# A nanobody against an HPt domain-containing protein from Sneathiella

## The starting interface

The starting design is a nanobody that sets its three binding loops, CDR1, CDR2 and CDR3, against a largely helical face of its target, an HPt domain-containing protein from Sneathiella. Every structure here is predicted, and every statement about binding is computed from those structures rather than measured.

Target sequence: MTKIVKMEGYEIHHPVSDLKRKASKGDGLSLKEIEKRIAKKMGALEEEFLSGVPPVIKSIEDALDRLEKGQGGIVEQKEIFRQGHDLKGMGGSFGYPIMGTIGSAICQLSNDDIETKNMMLPLIRVHLDLLIYVNAHRIKDDTDPKAAPILAALENAKTR

Starting nanobody: QVQLVESGGGMVQPGGSLRLSCAASGFTFSYYGMSWVRRAPGKGPEWVSYIIYDGSLTLYADSVKGRFTISRDNAKNTLYLQMNSLKPEDTALYYCARGLGFPFYFSYWGQGTQVTVSS

Co-folded model of the target and the binder:
Amino acid sequence: MTKIVKMEGYEIHHPVSDLKRKASKGDGLSLKEIEKRIAKKMGALEEEFLSGVPPVIKSIEDALDRLEKGQGGIVEQKEIFRQGHDLKGMGGSFGYPIMGTIGSAICQLSNDDIETKNMMLPLIRVHLDLLIYVNAHRIKDDTDPKAAPILAALENAKTR
Amino acid sequence: QVQLVESGGGMVQPGGSLRLSCAASGFTFSYYGMSWVRRAPGKGPEWVSYIIYDGSLTLYADSVKGRFTISRDNAKNTLYLQMNSLKPEDTALYYCARGLGFPFYFSYWGQGTQVTVSS
Repeated sequence: MTKIVKMEGYEIHHPVSDLKRKASKGDGLSLKEIEKRIAKKMGALEEEFLSGVPPVIKSIEDALDRLEKGQGGIVEQKEIFRQGHDLKGMGGSFGYPIMGTIGSAICQLSNDDIETKNMMLPLIRVHLDLLIYVNAHRIKDDTDPKAAPILAALENAKTR
Repeated sequence: QVQLVESGGGMVQPGGSLRLSCAASGFTFSYYGMSWVRRAPGKGPEWVSYIIYDGSLTLYADSVKGRFTISRDNAKNTLYLQMNSLKPEDTALYYCARGLGFPFYFSYWGQGTQVTVSS
């Protein structure tokens, strides 16, 4: 989670004040050019995050498959939790808060307060299906026209 | 091994109805969300509808919303698509798929059942 460090995330939160000081020193970069450079770096970090989503999906799928067949245990449960936790922490940071919400739900369904035999595997699969869908369609947040049914599905899953 | 077998297709006039069925075997049907996907002549696959494992939530593509109804019977391991108010643009090969049935991820699809809507 020192993860913002590789993004220069703390400095990104206050780029204008730093850029104003540099501009007053006459370094030659316009504010618009500096904003373009920041946006390009954020886009590259977003692409790195998205390239990691298919392996997350596969890892959760493989763990669920073993658990469904009675061939899995606490190792698979911890893997599902770890993948959900990583997704929770990263989704919001890279502009995909719906993926972060899915990650949080996966954590809640797989945390160590739940005995492995009592995990609701079909409900975890619902969240995996939603993750696949929002990744395939690049559905980021609640401003996407396709988001409302997905958020309704997530809320429906919570009441179980 | 996973098997999905679609049936119920046929020829129908515009405004008509058809009911598609999908018989599932080789996996625990009640653990999986299921989809209908269609492929019109000369086009790639188009997702049509999704239903979660216990039937309590359904999703539809805008093009079929209000006309098509997805349902499932977990006791019979069967998925259904009721298609009403059919239009010529609904002409396609209809596939039953496990999960969301998108090409980016591994999905199990049946052989398809042909639906033809023509005057």

Numbering runs sequentially along each chain, without an antibody scheme. In CDR1, Tyr31 and Tyr32 meet the target around Glu68, Pro122 and Arg125. CDR2 covers target Val126, with a hydrogen bond from Tyr50 to target Asp129 and a salt bridge from Asp54 to target Arg160. CDR3 lays large side chains along target Ile132, Tyr133, Ala136 and His137.

## CDR2 and its neighbouring loops

The first step puts aspartate in place of Tyr53, arginine in place of Gly99 and phenylalanine in place of Leu100. Computed binding goes down sharply. Originally, Tyr53 rests against target Pro122, Leu123 and Val126 and hydrogen-bonds to Arg160, Gly99 grazes target Asp129, and Leu100 lies against target Asp129 and Tyr133. The variant cannot be placed reliably, so its contacts are unknown and no single replacement can be blamed.

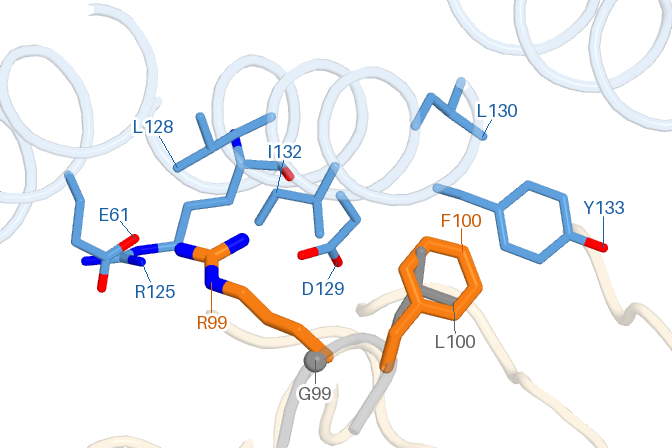
Phenylalanine in place of Leu100 and arginine in place of Gly99, overlaid on the earlier pose near target Asp129 and Tyr133, with old side chains gray, new ones orange and target residues blue. Throughout, dashed lines are the polar contacts of just the one model drawn; a bond that most other predictions lack is treated as absent in the text.

The next step tries histidine in place of Tyr31, arginine in place of Tyr32 and tryptophan in place of Tyr53. Predicted binding is greatly reduced. The tyrosines cover the target around Pro122, with Tyr32 hydrogen-bonding to target Glu68 and Arg125. Changing them together may disturb this patch too much, although no dependable model shows how.

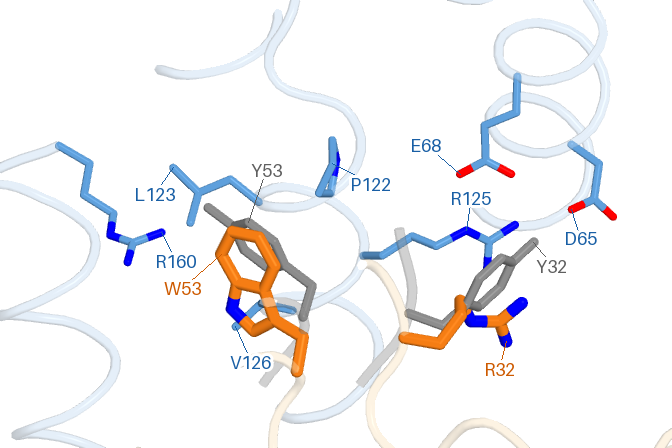
Tryptophan in place of Tyr53 and arginine in place of Tyr32, near target Glu68, Pro122 and Arg125.

Serine in place of Gly33, with asparagine in place of Tyr53, is computed to be highly unfavorable. Gly33 only brushes target Asp129, while Tyr53 covers a nonpolar patch. The pair adds bulk at one site and removes a ring at the other, but the resulting arrangement is too uncertain to explain the loss.

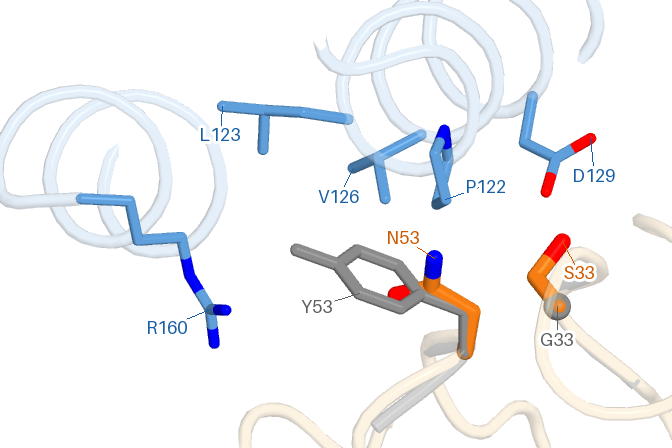
Asparagine in place of Tyr53 and serine in place of Gly33, overlaid near target Pro122, Val126 and Asp129.

With arginine in place of Tyr53 and tyrosine in place of Leu59, the nanobody is expected to be a much weaker binder. No credible complex emerges. Arginine might be repelled by target Arg160, and tyrosine might crowd target Pro149, against which the leucine sits.

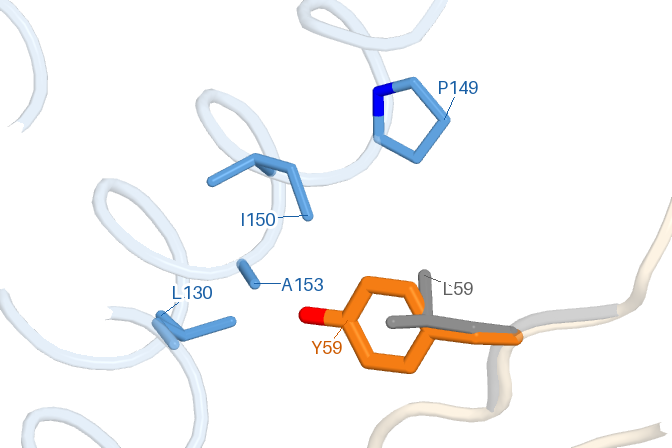
Tyrosine in place of Leu59, overlaid near target Pro149, Ile150 and Ala153.

Valine in place of Leu57 and serine in place of Leu59 send computed binding steeply down. The leucines contact target Ala153 and Pro149, respectively. Shorter side chains, one of them polar, plausibly cover this helix less well, though their actual positions remain unresolved.

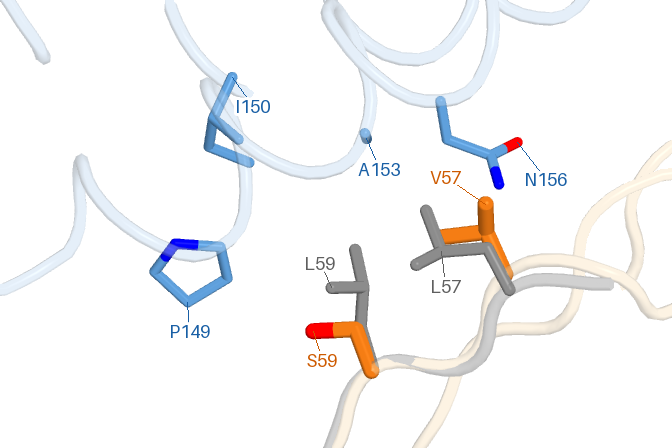
Valine in place of Leu57 and serine in place of Leu59, overlaid near target Pro149 and Ala153.

Another step combines asparagine in place of Tyr53 with arginine in place of Gly99. Predicted binding is severely reduced, leaving the starting design as the running best. Arginine could in principle pair with target Asp129, yet neither variant carrying it at position 99 finds a reliable fit, perhaps because the site has little room.

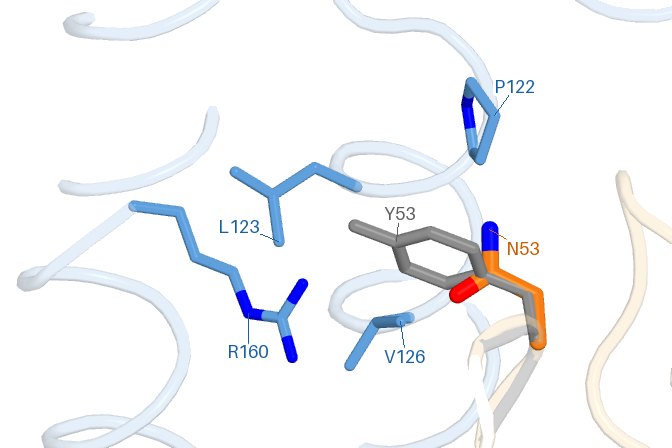
Asparagine in place of Tyr53, overlaid near target Pro122, Leu123, Val126 and Arg160.

## Along the target helix bearing Val126 and Asp129

Phenylalanine in place of Ile52, with tyrosine in place of Phe104, is computed to be favorable, and both enter the running best. Phe52 keeps the isoleucine's contact with target Val126 and also reaches Ala153. Tyr104 gives up target Ala136 and only skims Pro54 and Asn135, while binder Phe102 loses target Tyr133. A larger nonpolar side chain bridging the helices is a plausible source of the gain, but the replacements are not tested separately.

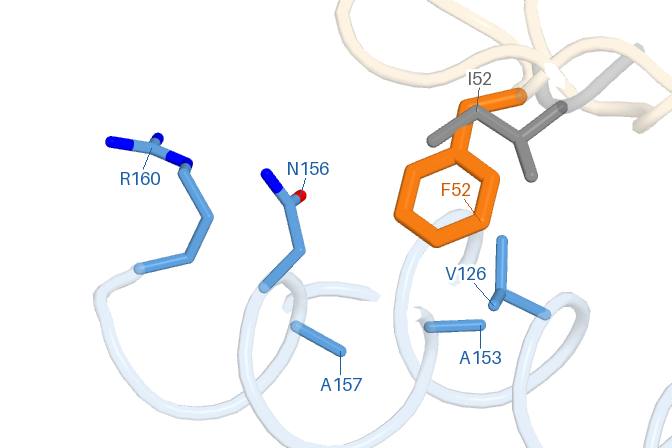
Phenylalanine in place of Ile52, near target Val126, Ala153 and Ala157.

On this background come asparagine in place of Tyr53 and phenylalanine in place of Leu100. Computed binding goes up, and both are carried forward. Asn53 retains target Val126 but releases Pro122 and Leu123. Phe100 keeps target Asp129 and Tyr133 and exchanges Leu130 for Ile132.

The nanobody also shifts: Phe52 gains target Leu130, Leu57 moves from target Asn156 to Pro149, Leu59 moves from target Pro149 to Tyr133, and Tyr31 leaves target Glu68. Both replacements occur in earlier unfavorable combinations, which suggests that their accompanying residues matter.

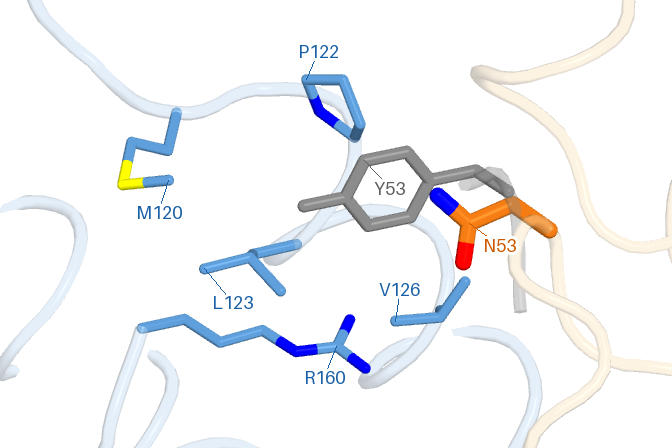
Asparagine in place of Tyr53, near target Pro122, Leu123 and Val126.

The following step introduces arginine in place of Tyr32, serine in place of Gly33 and threonine in place of Phe106. Predicted binding is improved, and all three join the running best. Arg32 trades the tyrosine's hydrogen bond to target Glu68 for a salt bridge with Asp129, which may offset lying against the like-charged target Arg125. Ser33, like glycine, makes only glancing contact with target Val126 and Asp129, and position 106 has no lasting contact before or after.

The nanobody shifts again: Tyr31 gains target Glu68 and Leu121, framework Trp47 moves from target Tyr133 to Pro149, and Tyr50 loses target Asp129. The credit belongs to the combination.

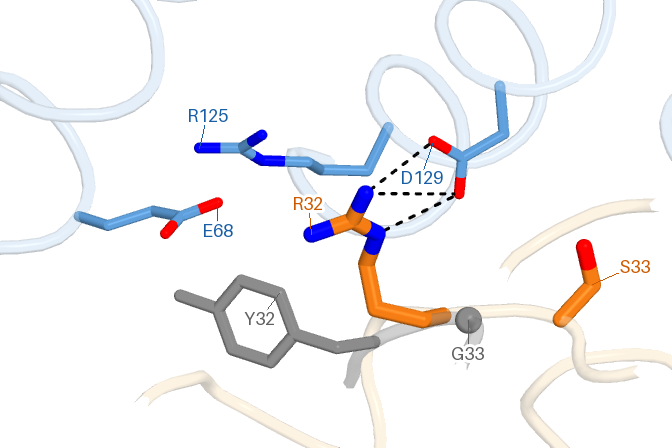
Arginine in place of Tyr32 and serine in place of Gly33, near target Glu68, Arg125 and Asp129.

## The rim and centre of the interface

Glutamate in place of Ser56 and tyrosine in place of Gly101 are together computed to be strongly unfavorable. Ser56 hydrogen-bonds to target Asn156 and lies against Arg160, while Gly101 just reaches target Tyr133. The variant has no trustworthy placement, but the added bulk may outweigh any attraction between glutamate and target Arg160.

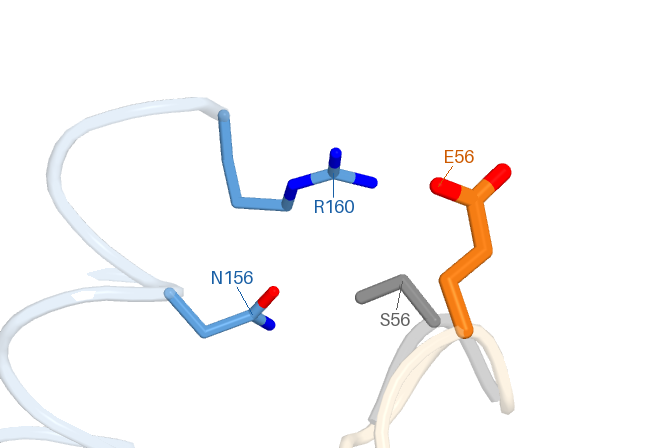
Glutamate in place of Ser56, overlaid near target Asn156 and Arg160.

With lysine in place of Tyr31 and tryptophan in place of Arg32, computed binding falls far below the running best. Tyr31 spreads across target Glu68, Leu121, Pro122 and Arg125. The new contacts are uncertain, but lysine lacks that flat surface and tryptophan cannot form the salt bridge to target Asp129, so either could contribute.

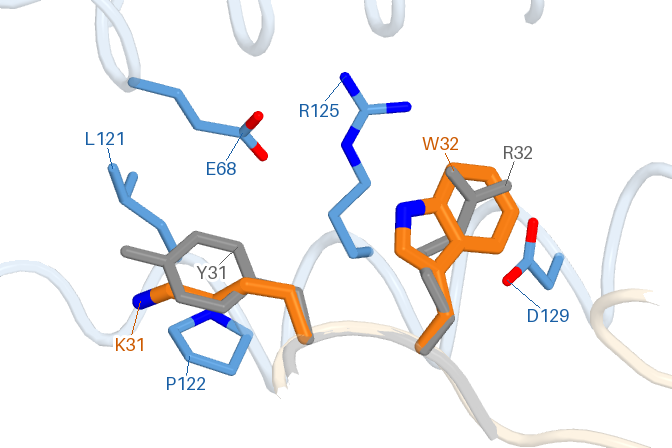
Lysine in place of Tyr31 and tryptophan in place of Arg32, overlaid near target Glu68, Arg125 and Asp129.

Next come lysine in place of Arg32, isoleucine in place of Phe52 and alanine in place of Pro103. The result is expected to be a far weaker binder. In the running best, Phe52 nestles among target Leu123, Val126, Asn156, Ala157 and Arg160, and Pro103 meets target His137. Keeping a positive charge at position 32 does not preserve a well-defined complex, possibly because isoleucine underfills its site or alanine loosens CDR3.

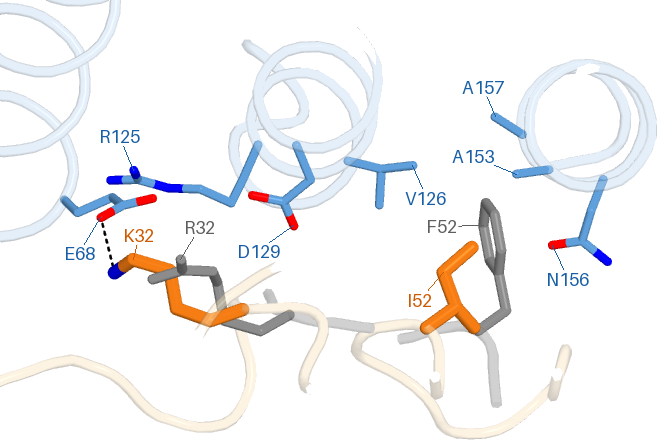
Isoleucine in place of Phe52 and lysine in place of Arg32, near target Val126, Asp129 and Ala157.

Glycine in place of Tyr31, with leucine in place of Phe100, reduces predicted binding greatly. Phe100 by now sits against target Leu130, Tyr133, Pro149 and Ile150. Removing rings both here and beside target Pro122 probably costs too much nonpolar contact, although the variant cannot be positioned with confidence.

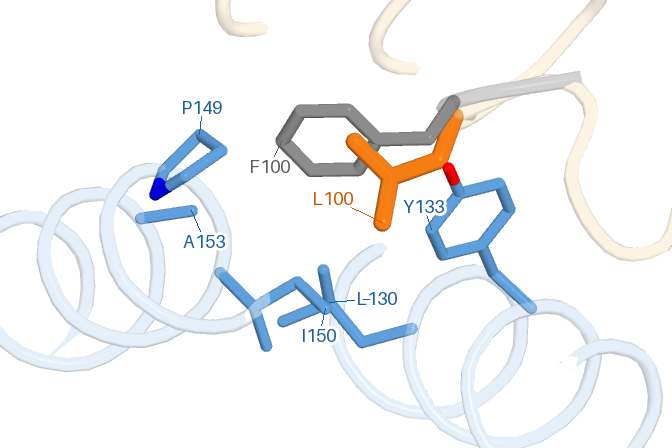
Leucine in place of Phe100, overlaid near target Leu130, Tyr133, Pro149 and Ile150.

A further step puts tyrosine in place of Ser33, isoleucine in place of Gly101 and histidine in place of Pro103. Computed binding goes down heavily. The original small residues lie along the target helix from Val126 to His137. Enlarging them may crowd it or reshape CDR3, but there is no reliable structure to confirm either.

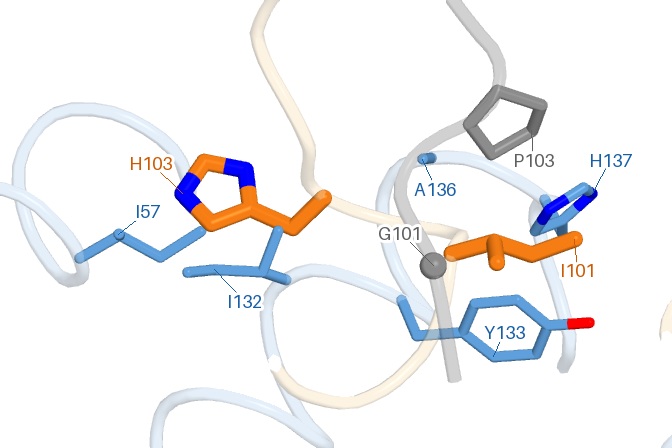
Histidine in place of Pro103 and isoleucine in place of Gly101, overlaid near target Tyr133, Ala136 and His137.

Lysine in place of Tyr31, paired with asparagine in place of Phe52, is computed to be very unfavorable. Polar side chains replace the rings covering target Pro122 and Val126, and the binding arrangement becomes uncertain. Lost nonpolar contact is a likely explanation.

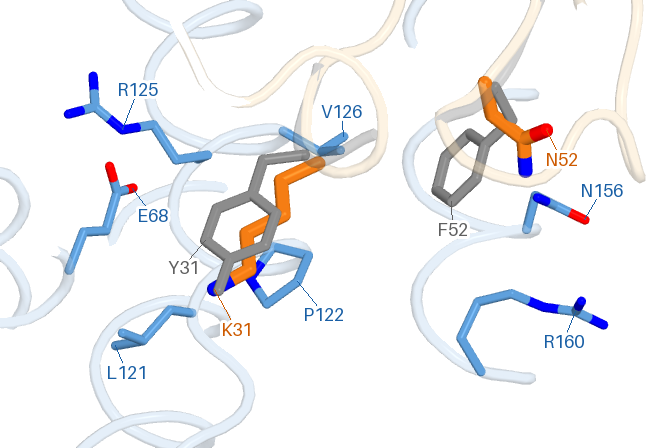
Asparagine in place of Phe52 and lysine in place of Tyr31, overlaid near target Pro122, Val126 and Asn156.

## The interface as a whole

The overall best design comes from the ninth step and carries Arg32, Ser33, Phe52, Asn53, Phe100, Tyr104 and Thr106. Its interface is confidently modelled, and its predicted binding is greatly improved over the start.

Final nanobody: QVQLVESGGGMVQPGGSLRLSCAASGFTFSYRSMSWVRRAPGKGPEWVSYIFNDGSLTLYADSVKGRFTISRDNAKNTLYLQMNSLKPEDTALYYCARGFGFPYYTSYWGQGTQVTVSS

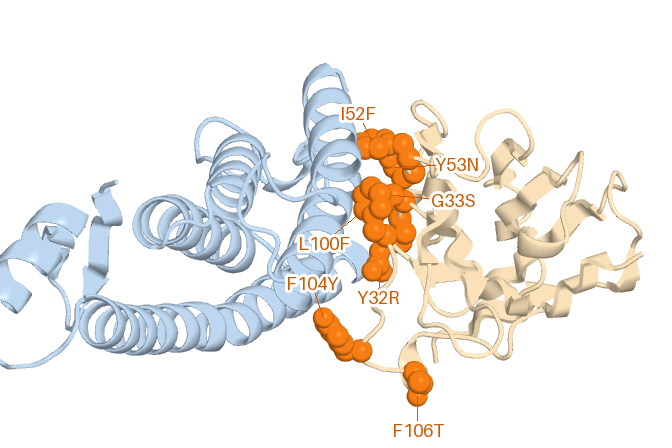
The whole final complex, with the target pale blue, the binder pale orange and side chains that differ from the start as orange spheres.

The predictions favor aromatic side chains at binder positions 31, 52 and 100: tyrosine over target Leu121 and Pro122, phenylalanine between target Val126 and Ala157, and phenylalanine between target Tyr133 and Ile150. Binder Leu57 and Leu59 extend the nonpolar cover along the target helix from Pro149 to Asn156. The favored design also pairs Arg32 with target Asp129, Asp54 with target Arg160 and Ser56 with target Asn156, and it needs no ring at position 53.

The predictions disfavor combinations that strip the rings from binder positions 31, 52 and 100, shorten both leucines, or put bulky residues at positions 33, 56, 99, 101 or 103. Because every step changes several residues, these preferences apply to combinations, and a replacement from an unfavorable set can merit another try in a different setting.